User: What surface does this 63-residue minibinder cover on its target, a DUF4468 domain-containing protein from Ignavibacteria?

Target: MKTFFSLFFFATLAFAQSENWIPVYSDEDKSAYINVTGLNAYQEGDIFVWIQEEYSNALQMEEIDEKIYKVKSYYMISKELKRYSLLDVIYYDEDSNVVKSYSYEHKYDKPEFKYSSPILKNTDMEKILAKCLEVIGNTKP

Starting binder: DEERRLLEREIKIIVKYLDEMLDELEQASGDGSRTKKAFLSRMIHVFKRELKRLREELRRRER

Modelled complex:
Amino acid sequence: MKTFFSLFFFATLAFAQSENWIPVYSDEDKSAYINVTGLNAYQEGDIFVWIQEEYSNALQMEEIDEKIYKVKSYYMISKELKRYSLLDVIYYDEDSNVVKSYSYEHKYDKPEFKYSSPILKNTDMEKILAKCLEVIGNTKP
Amino acid sequence: DEERRLLEREIKIIVKYLDEMLDELEQASGDGSRTKKAFLSRMIHVFKRELKRLREELRRRER
Repeated sequence: MKTFFSLFFFATLAFAQSENWIPVYSDEDKSAYINVTGLNAYQEGDIFVWIQEEYSNALQMEEIDEKIYKVKSYYMISKELKRYSLLDVIYYDEDSNVVKSYSYEHKYDKPEFKYSSPILKNTDMEKILAKCLEVIGNTKP
Repeated sequence: DEERRLLEREIKIIVKYLDEMLDELEQASGDGSRTKKAFLSRMIHVFKRELKRLREELRRRER
């Protein structure tokens, strides 16, 4: 009895850990969320986070024929440098079916190229970083 | 006034990154470049949206 109960309990916890989205911002075009599951275990170094964006109107991408209404993006963020890189992206249609997914190879052999994009003030990525730091700060003893 | 100068500098930075990515997208060719084109297209979209927001904020401050 005890062994069976413990196994069932572990399976329930695994499902809970995979999906924990909190809102970051919304505007007339989209709503953005971060998945906090990985952030709760953060200790130091780069921040790795999934971001979900839900669009009010179809997003048109030159390389994708289908209409896109949701995008999940996996980012590597340096809070010290205020820079980031996009690692993975998943595009979804209106019914939440995966349309395309991409994993991007980044060259990490030179530090100045590890983070391709800046995080500027008054931008969406600044809001995302701030929310990540808020979550990380709330979970540290 | 300081906030306005910050916005102007940030707009210049984003425009520079957009110009570089658009050039790189134009130069991308062949089948081996499909993932690179998709990466550039995504980042160009992100930066265009950020540029639009910064320009709107700058216009508000000119009043």

Reply: The binder's second helix lies across the target's strands, covering Y84, L86, Y102 and Y104 and reaching the acidic D27 and E53. Its first helix meets target P118 and the loop at L120 and K121. All structures and outcomes here come from computation, not from experiments. Each candidate is compared with the parent sequence, the best design so far.

User: Binder E50, in the second helix, rests against target T123. Will E50->L let the binder engage the target more strongly?

Reply: No, it is predicted to engage far less strongly, with no reliable bound arrangement. A bulky, branched hydrocarbon may fit poorly beside this polar loop.

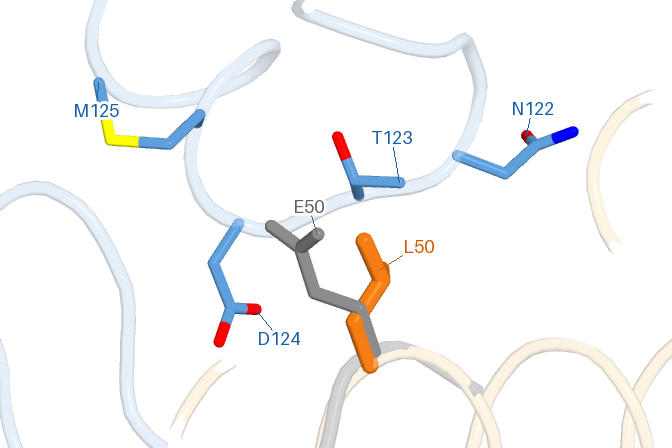
E50->L overlaid on the parent's pose near target N122, T123, D124 and M125, with the old side chain gray, the new one orange and target residues blue. These views use one predicted model apiece and draw its polar contacts as dashes; a bond that most other predictions lack is treated as absent in the text.

User: Binder L7, in the first helix, grazes target N122, and binder K37, in the second, grazes target E63. Do L7->Q and K37->R together gain affinity?

Reply: No, predicted affinity falls sharply, and the binder's placement becomes uncertain. Such light contacts do not explain the loss, and neither change can be singled out.

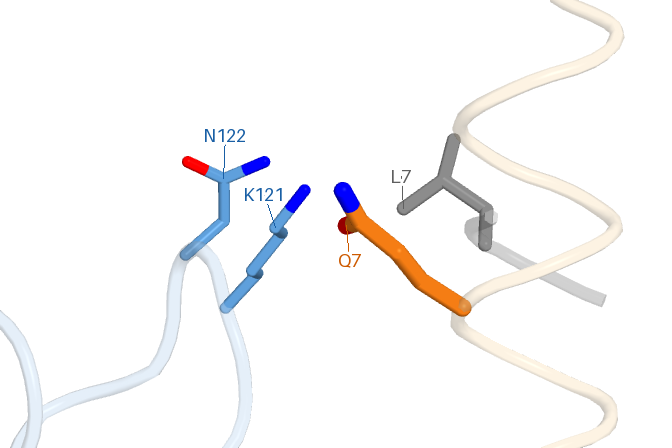
L7->Q beside target K121 and N122.

User: In the binder's second helix, S41 only brushes target M61 and E63, while E50 meets target T123. Is complex formation favoured or disfavoured by S41->R with E50->A?

Reply: Favoured in the prediction, so this candidate becomes the parent sequence. Binder R41 forms salt bridges with target E62 and E63, and A50 keeps the contact with target T123. Pairing a positive charge with that acidic loop plausibly helps, though the two changes are not separated.

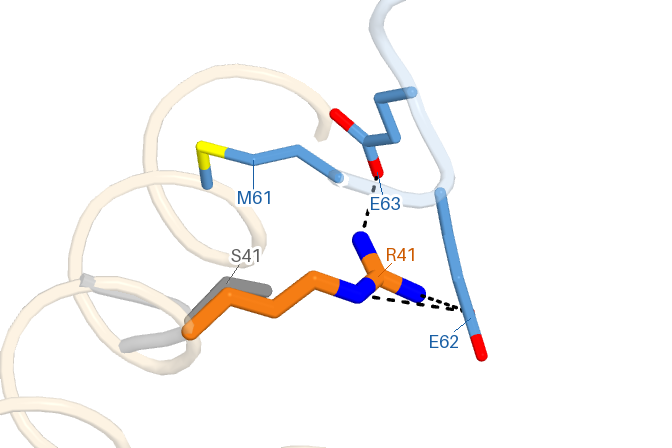
S41->R with target M61, E62 and E63.

User: Binder A38, in the second helix, sits against target Y102. Is the A38->F candidate better, worse or tied?

Reply: Worse for predicted binding. The ring reaches target I64, V89 and Y91 as well as Y102, but the binder loses hydrogen bonds to target Y104 and S73. The extra bulk may unseat neighbouring parts of the helix.

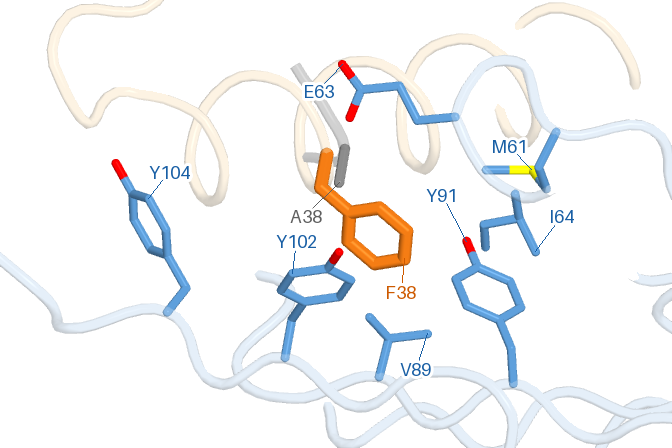
A38->F among target I64, V89, Y91 and Y102.

User: Next along the binder, F39 contacts target L86, Y104 and K107, and its backbone hydrogen-bonds to Y104. Does F39->R make the binder stick better?

Reply: No, modelled binding is worse. Arginine keeps only the packing against target Y104, which suggests that a charged side chain is a poor partner for the nonpolar L86.

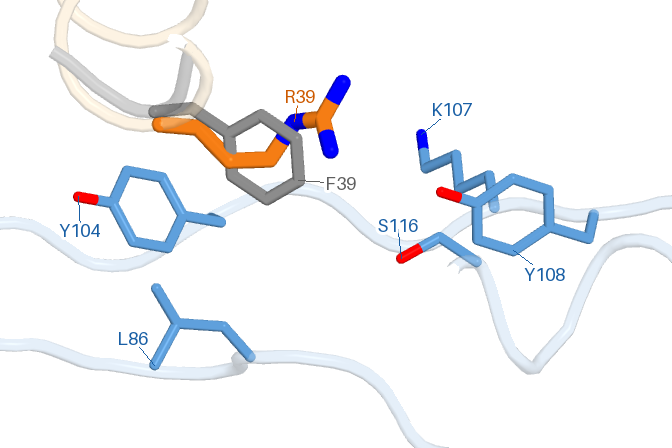
F39->R near target L86, Y104 and K107.

User: Binder K37 makes only glancing contact with target E63. Will K37->A strengthen engagement?

Reply: No, weaker engagement is expected. Alanine has no lasting contact with the target. Lysine may offer some attraction to the acidic loop, but the contacts say little here.

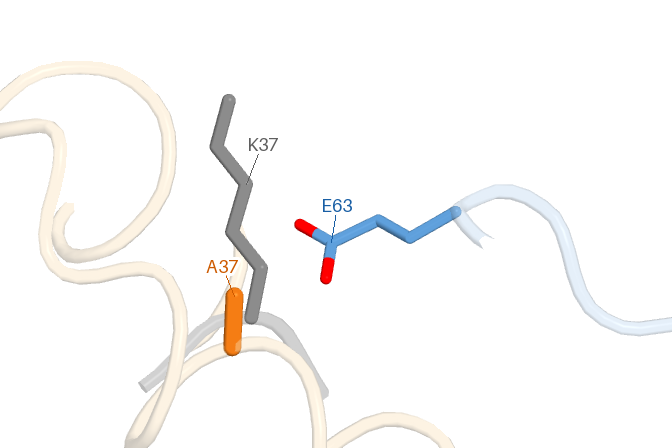
K37->A beside target E63.

User: Binder E10, in the first helix, lies against target L120, and binder L54, in the second, skims target K121 and N122. Is E10->A with L54->E a gain in affinity?

Reply: No, computed affinity is much lower, and no dependable complex emerges. Both changes face the same target loop and may weaken the hold on it, in unknown shares.

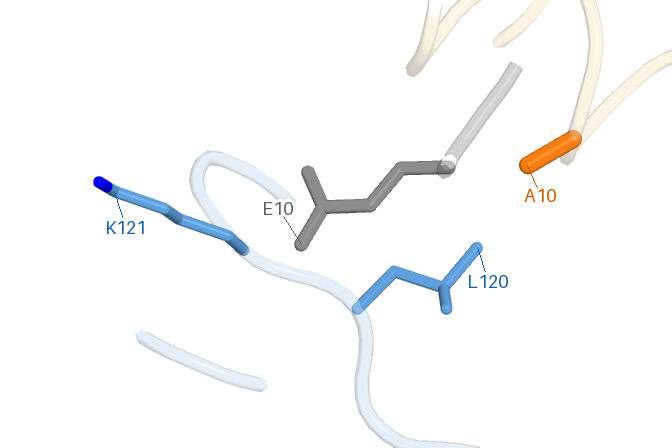
E10->A with target L120 and K121.

User: Binder L6, in the first helix, has no stable contact. Binder R49, in the second, forms salt bridges with target D27, D29 and D124, close to K30. Do L6->G and R49->F favour or disfavour the complex?

Reply: They are predicted to disfavour it. Binder F49 touches target D29, K30 and Y55 but cannot form salt bridges. That loss may matter, and glycine may also loosen the first helix.

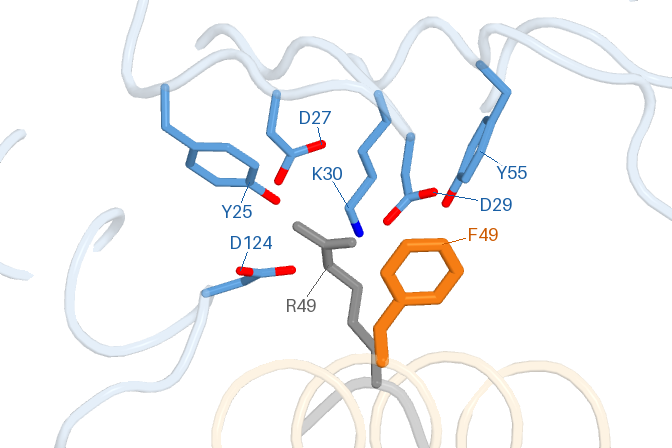
R49->F among target D27, D29, K30, Y55 and D124.

User: Early in the binder's first helix, E3 has no consistent partner and L7 just reaches target N122. How would you tag E3->Q with L7->F: better, worse or tie?

Reply: Far worse, as modelled, with no convincing placement on the target. The sparse contacts of these positions offer no explanation.

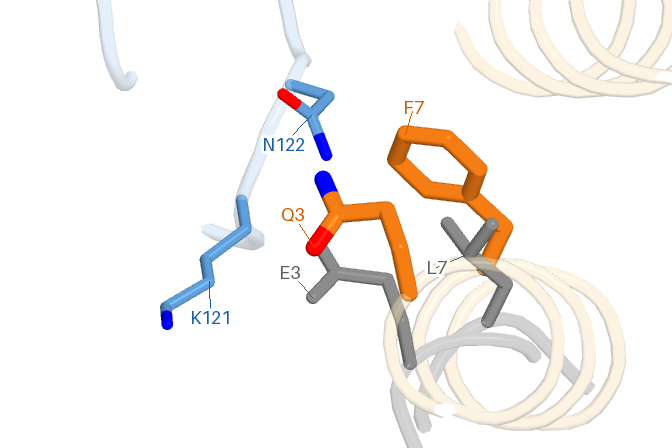
L7->F and E3->Q with target K121 and N122.

User: Binder R42, in the second helix, forms a salt bridge with target E53, hydrogen-bonds to S73 and leans on L86. Does R42->K improve binding?

Reply: No, predicted binding worsens. Lysine retains the contacts with target E53 and L86 but loses the bond to S73. Positive charge alone seems insufficient, and arginine's broad, flat end may fill this site better.

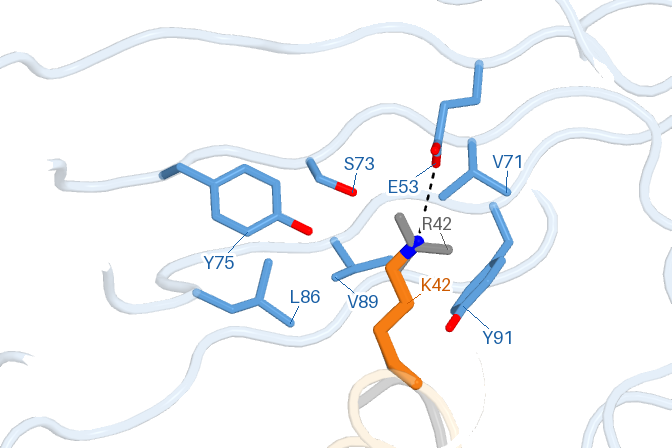
R42->K near target E53, S73 and L86.

User: Binder F39 covers target L86, Y104 and K107, while F47, further along the same helix, meets target S117 and P118. Will F39->E with F47->A give stronger engagement?

Reply: No, much weaker engagement is predicted, without a trustworthy bound structure. Removing both rings probably strips away nonpolar packing, and glutamate would be costly to bury. Either change could dominate.

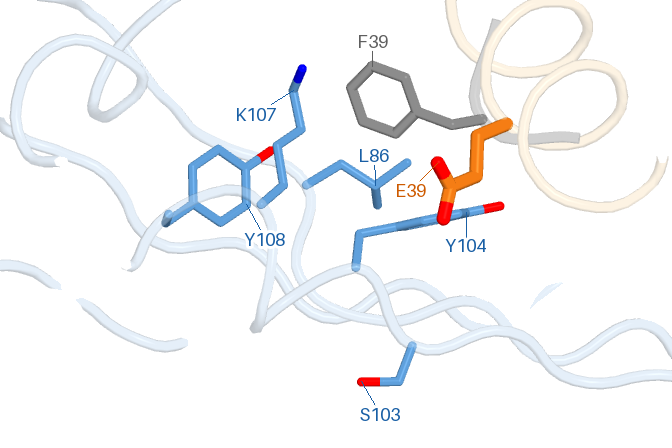
F39->E overlaid on the parent's pose near target L86, Y104 and K107.

User: Binder L7 lightly touches target N122, and binder R49 pairs with target D27, D29 and D124. Do L7->M and R49->I raise affinity?

Reply: No, expected affinity drops greatly, and the binding position is unresolved. Isoleucine cannot pair with the acidic patch, a plausible cause, although the methionine may contribute.

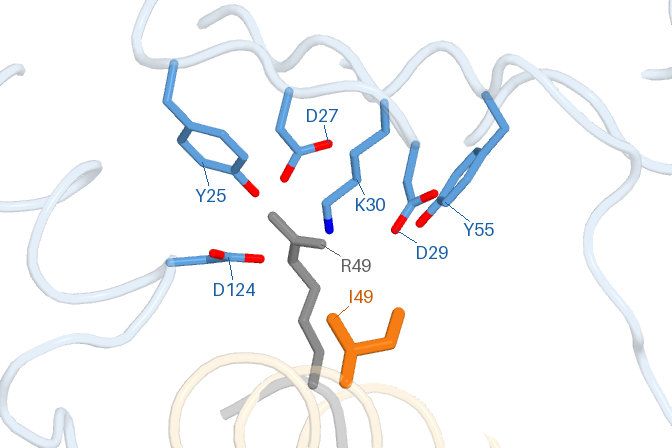
R49->I near target D27, D29, K30 and D124.

User: Given binder F39's contacts with target L86, Y104 and K107, is complex formation favoured or disfavoured by F39->I?

Reply: Favoured, by the prediction, and the change joins the parent sequence. Isoleucine keeps target L86 and Y104 covered, though the backbone hydrogen bond and K107 contact go. Elsewhere, binder E10 regains a hydrogen bond to the backbone of target K121, while bonds to target S73 and Y55 are lost. A more compact hydrophobic side chain may seat the helix better.

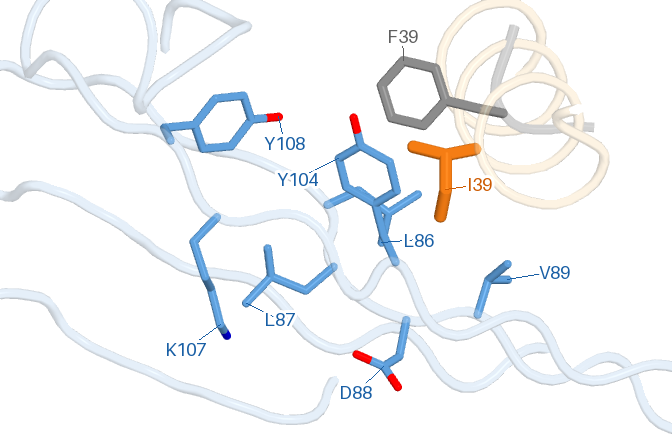
F39->I among target L86, D88, Y104 and K107.

User: Binder T35, early in the second helix, now rests on target S103 and Y104. Is T35->N better, worse or a tie?

Reply: Better in predicted binding, so it is carried forward. Asparagine hydrogen-bonds to the backbone of target S103, and binder I39 gains contact with target D88. The amide probably helps anchor this end of the helix to the strand.

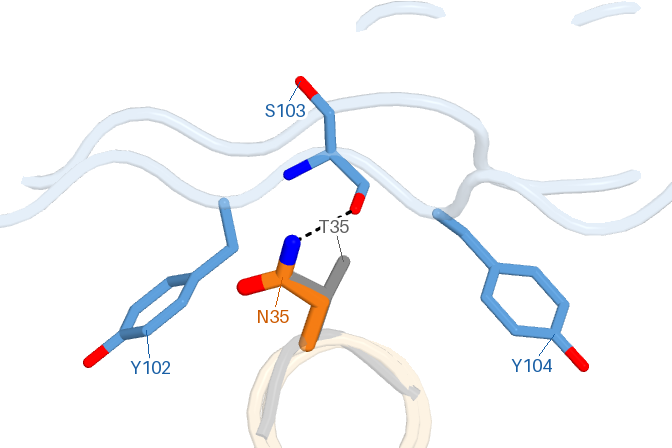
T35->N beside target Y102, S103 and Y104.

User: Binder Y17, in the first helix, hydrogen-bonds to target R83 and lies against P118. Does Y17->F make the binder hold on better?

Reply: No, computed binding is worse. The ring still meets target P118, but the bond to R83 disappears with the hydroxyl, which is the likely cost.

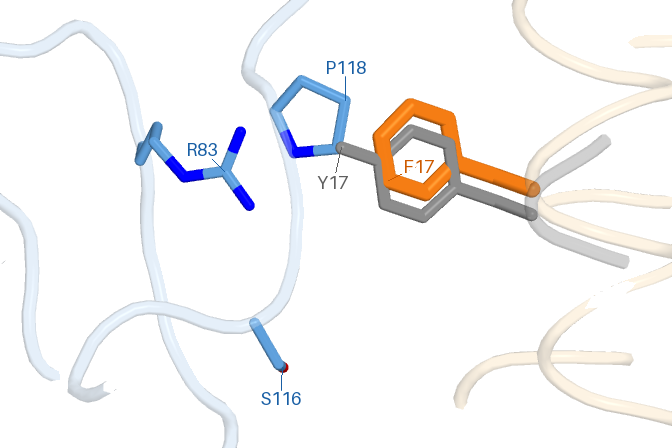
Y17->F with target R83, S116 and P118.

User: Binder R34, in the second helix, brushes target Y102. Binder R42, near target K30, now pairs with E53, hydrogen-bonds to Y55 and contacts V71, L86, V89 and Y91. Will R34->M with R42->E let it engage more strongly?

Reply: No, far less strongly in the prediction, which finds no clear docking position. Glutamate would put a negative charge near target E53 and among hydrophobic residues. That seems unfavourable, but its effect is not isolated from the methionine's.

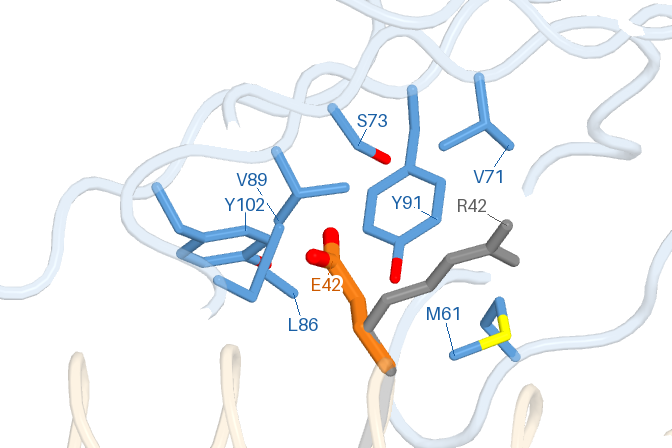
R42->E overlaid on the parent's pose among target V71, L86, V89 and Y91.

User: Binder L6 and L7 skim target K121 and N122, respectively. Is L6->K with L7->F a gain-of-affinity pair?

Reply: No, it reduces predicted affinity. Binder K6 finds no steady partner and F7 still only grazes target N122, while binder E10 and Y17 lose their hydrogen bonds to target K121 and R83. The first helix may shift.

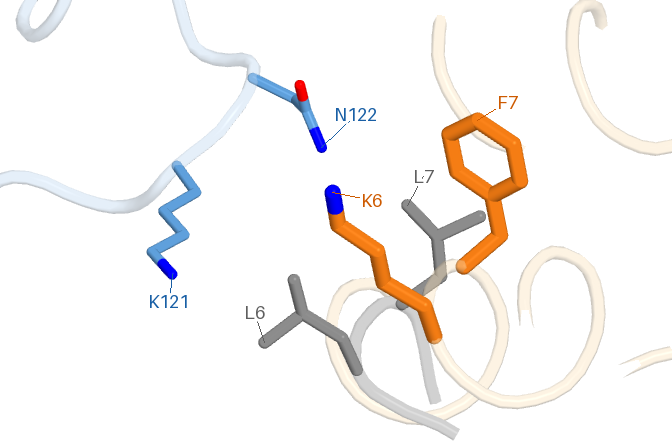
L7->F and L6->K near target K121 and N122.

User: Binder A38 touches target Y102, and binder R42 bonds with target E53 and Y55 while lying over V71, L86, V89 and Y91. Is the complex favoured or disfavoured by A38->G with R42->W?

Reply: Favoured, as computed, and both changes are kept. Tryptophan gives up the salt bridge but presses against target M61, V71, L86, V89 and Y91 and hydrogen-bonds to Y75. Binder R49 now pairs with target E53 in place of D27 and D29. The large ring probably suits this hydrophobic patch, and glycine, which hardly contacts the target, may make room for it. Neither change is tested alone.

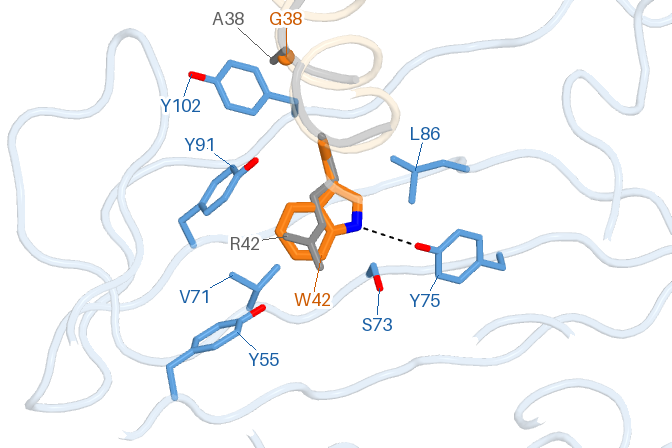
R42->W and A38->G among target V71, Y75, L86, Y91 and Y102.

User: Which design is best overall?

Reply: That last candidate, which carries T35->N, A38->G, F39->I, S41->R, R42->W and E50->A. It is predicted to bind far better than the start, with a confidently modelled interface.

Final binder: DEERRLLEREIKIIVKYLDEMLDELEQASGDGSRNKKGILRWMIHVFKRALKRLREELRRRER

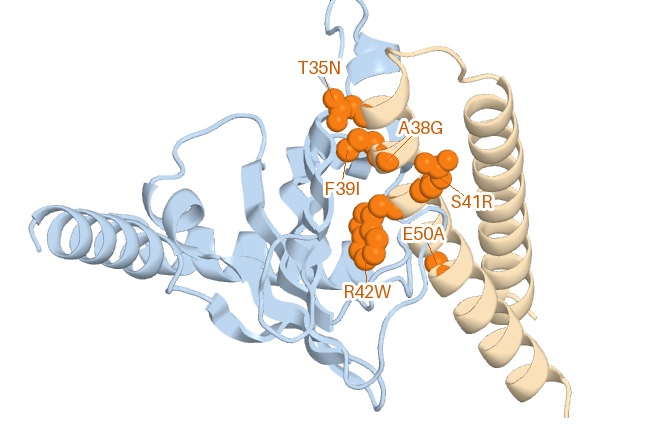
The final complex, with the target pale blue, the binder pale orange and side chains that differ from the start as orange spheres.

User: What does this target want from a binder?

Reply: The predictions favour a hydrophobic centre over the target's strands around L86: a compact I39, the retained M43, and a large aromatic W42 accompanied by a tiny G38. Around it they favour matched polar groups. Binder N35 bonds to the backbone of target S103, binder E10 to the backbone of target K121, and the hydroxyl of binder Y17 to target R83. Positive side chains meet the acidic patches, with binder R41 at target E62 and E63 and binder R49 at target E53 and D124. The evidence for R41, R49, E10 and the small A50 comes from paired changes.

On the binder, the predictions argue against phenylalanine at 38, leucine at 50, charge at 39, lysine or glutamate at 42, and hydrophobic replacements at 49. They also favour keeping L7 and K37, since every candidate that alters either fares worse despite their faint contacts.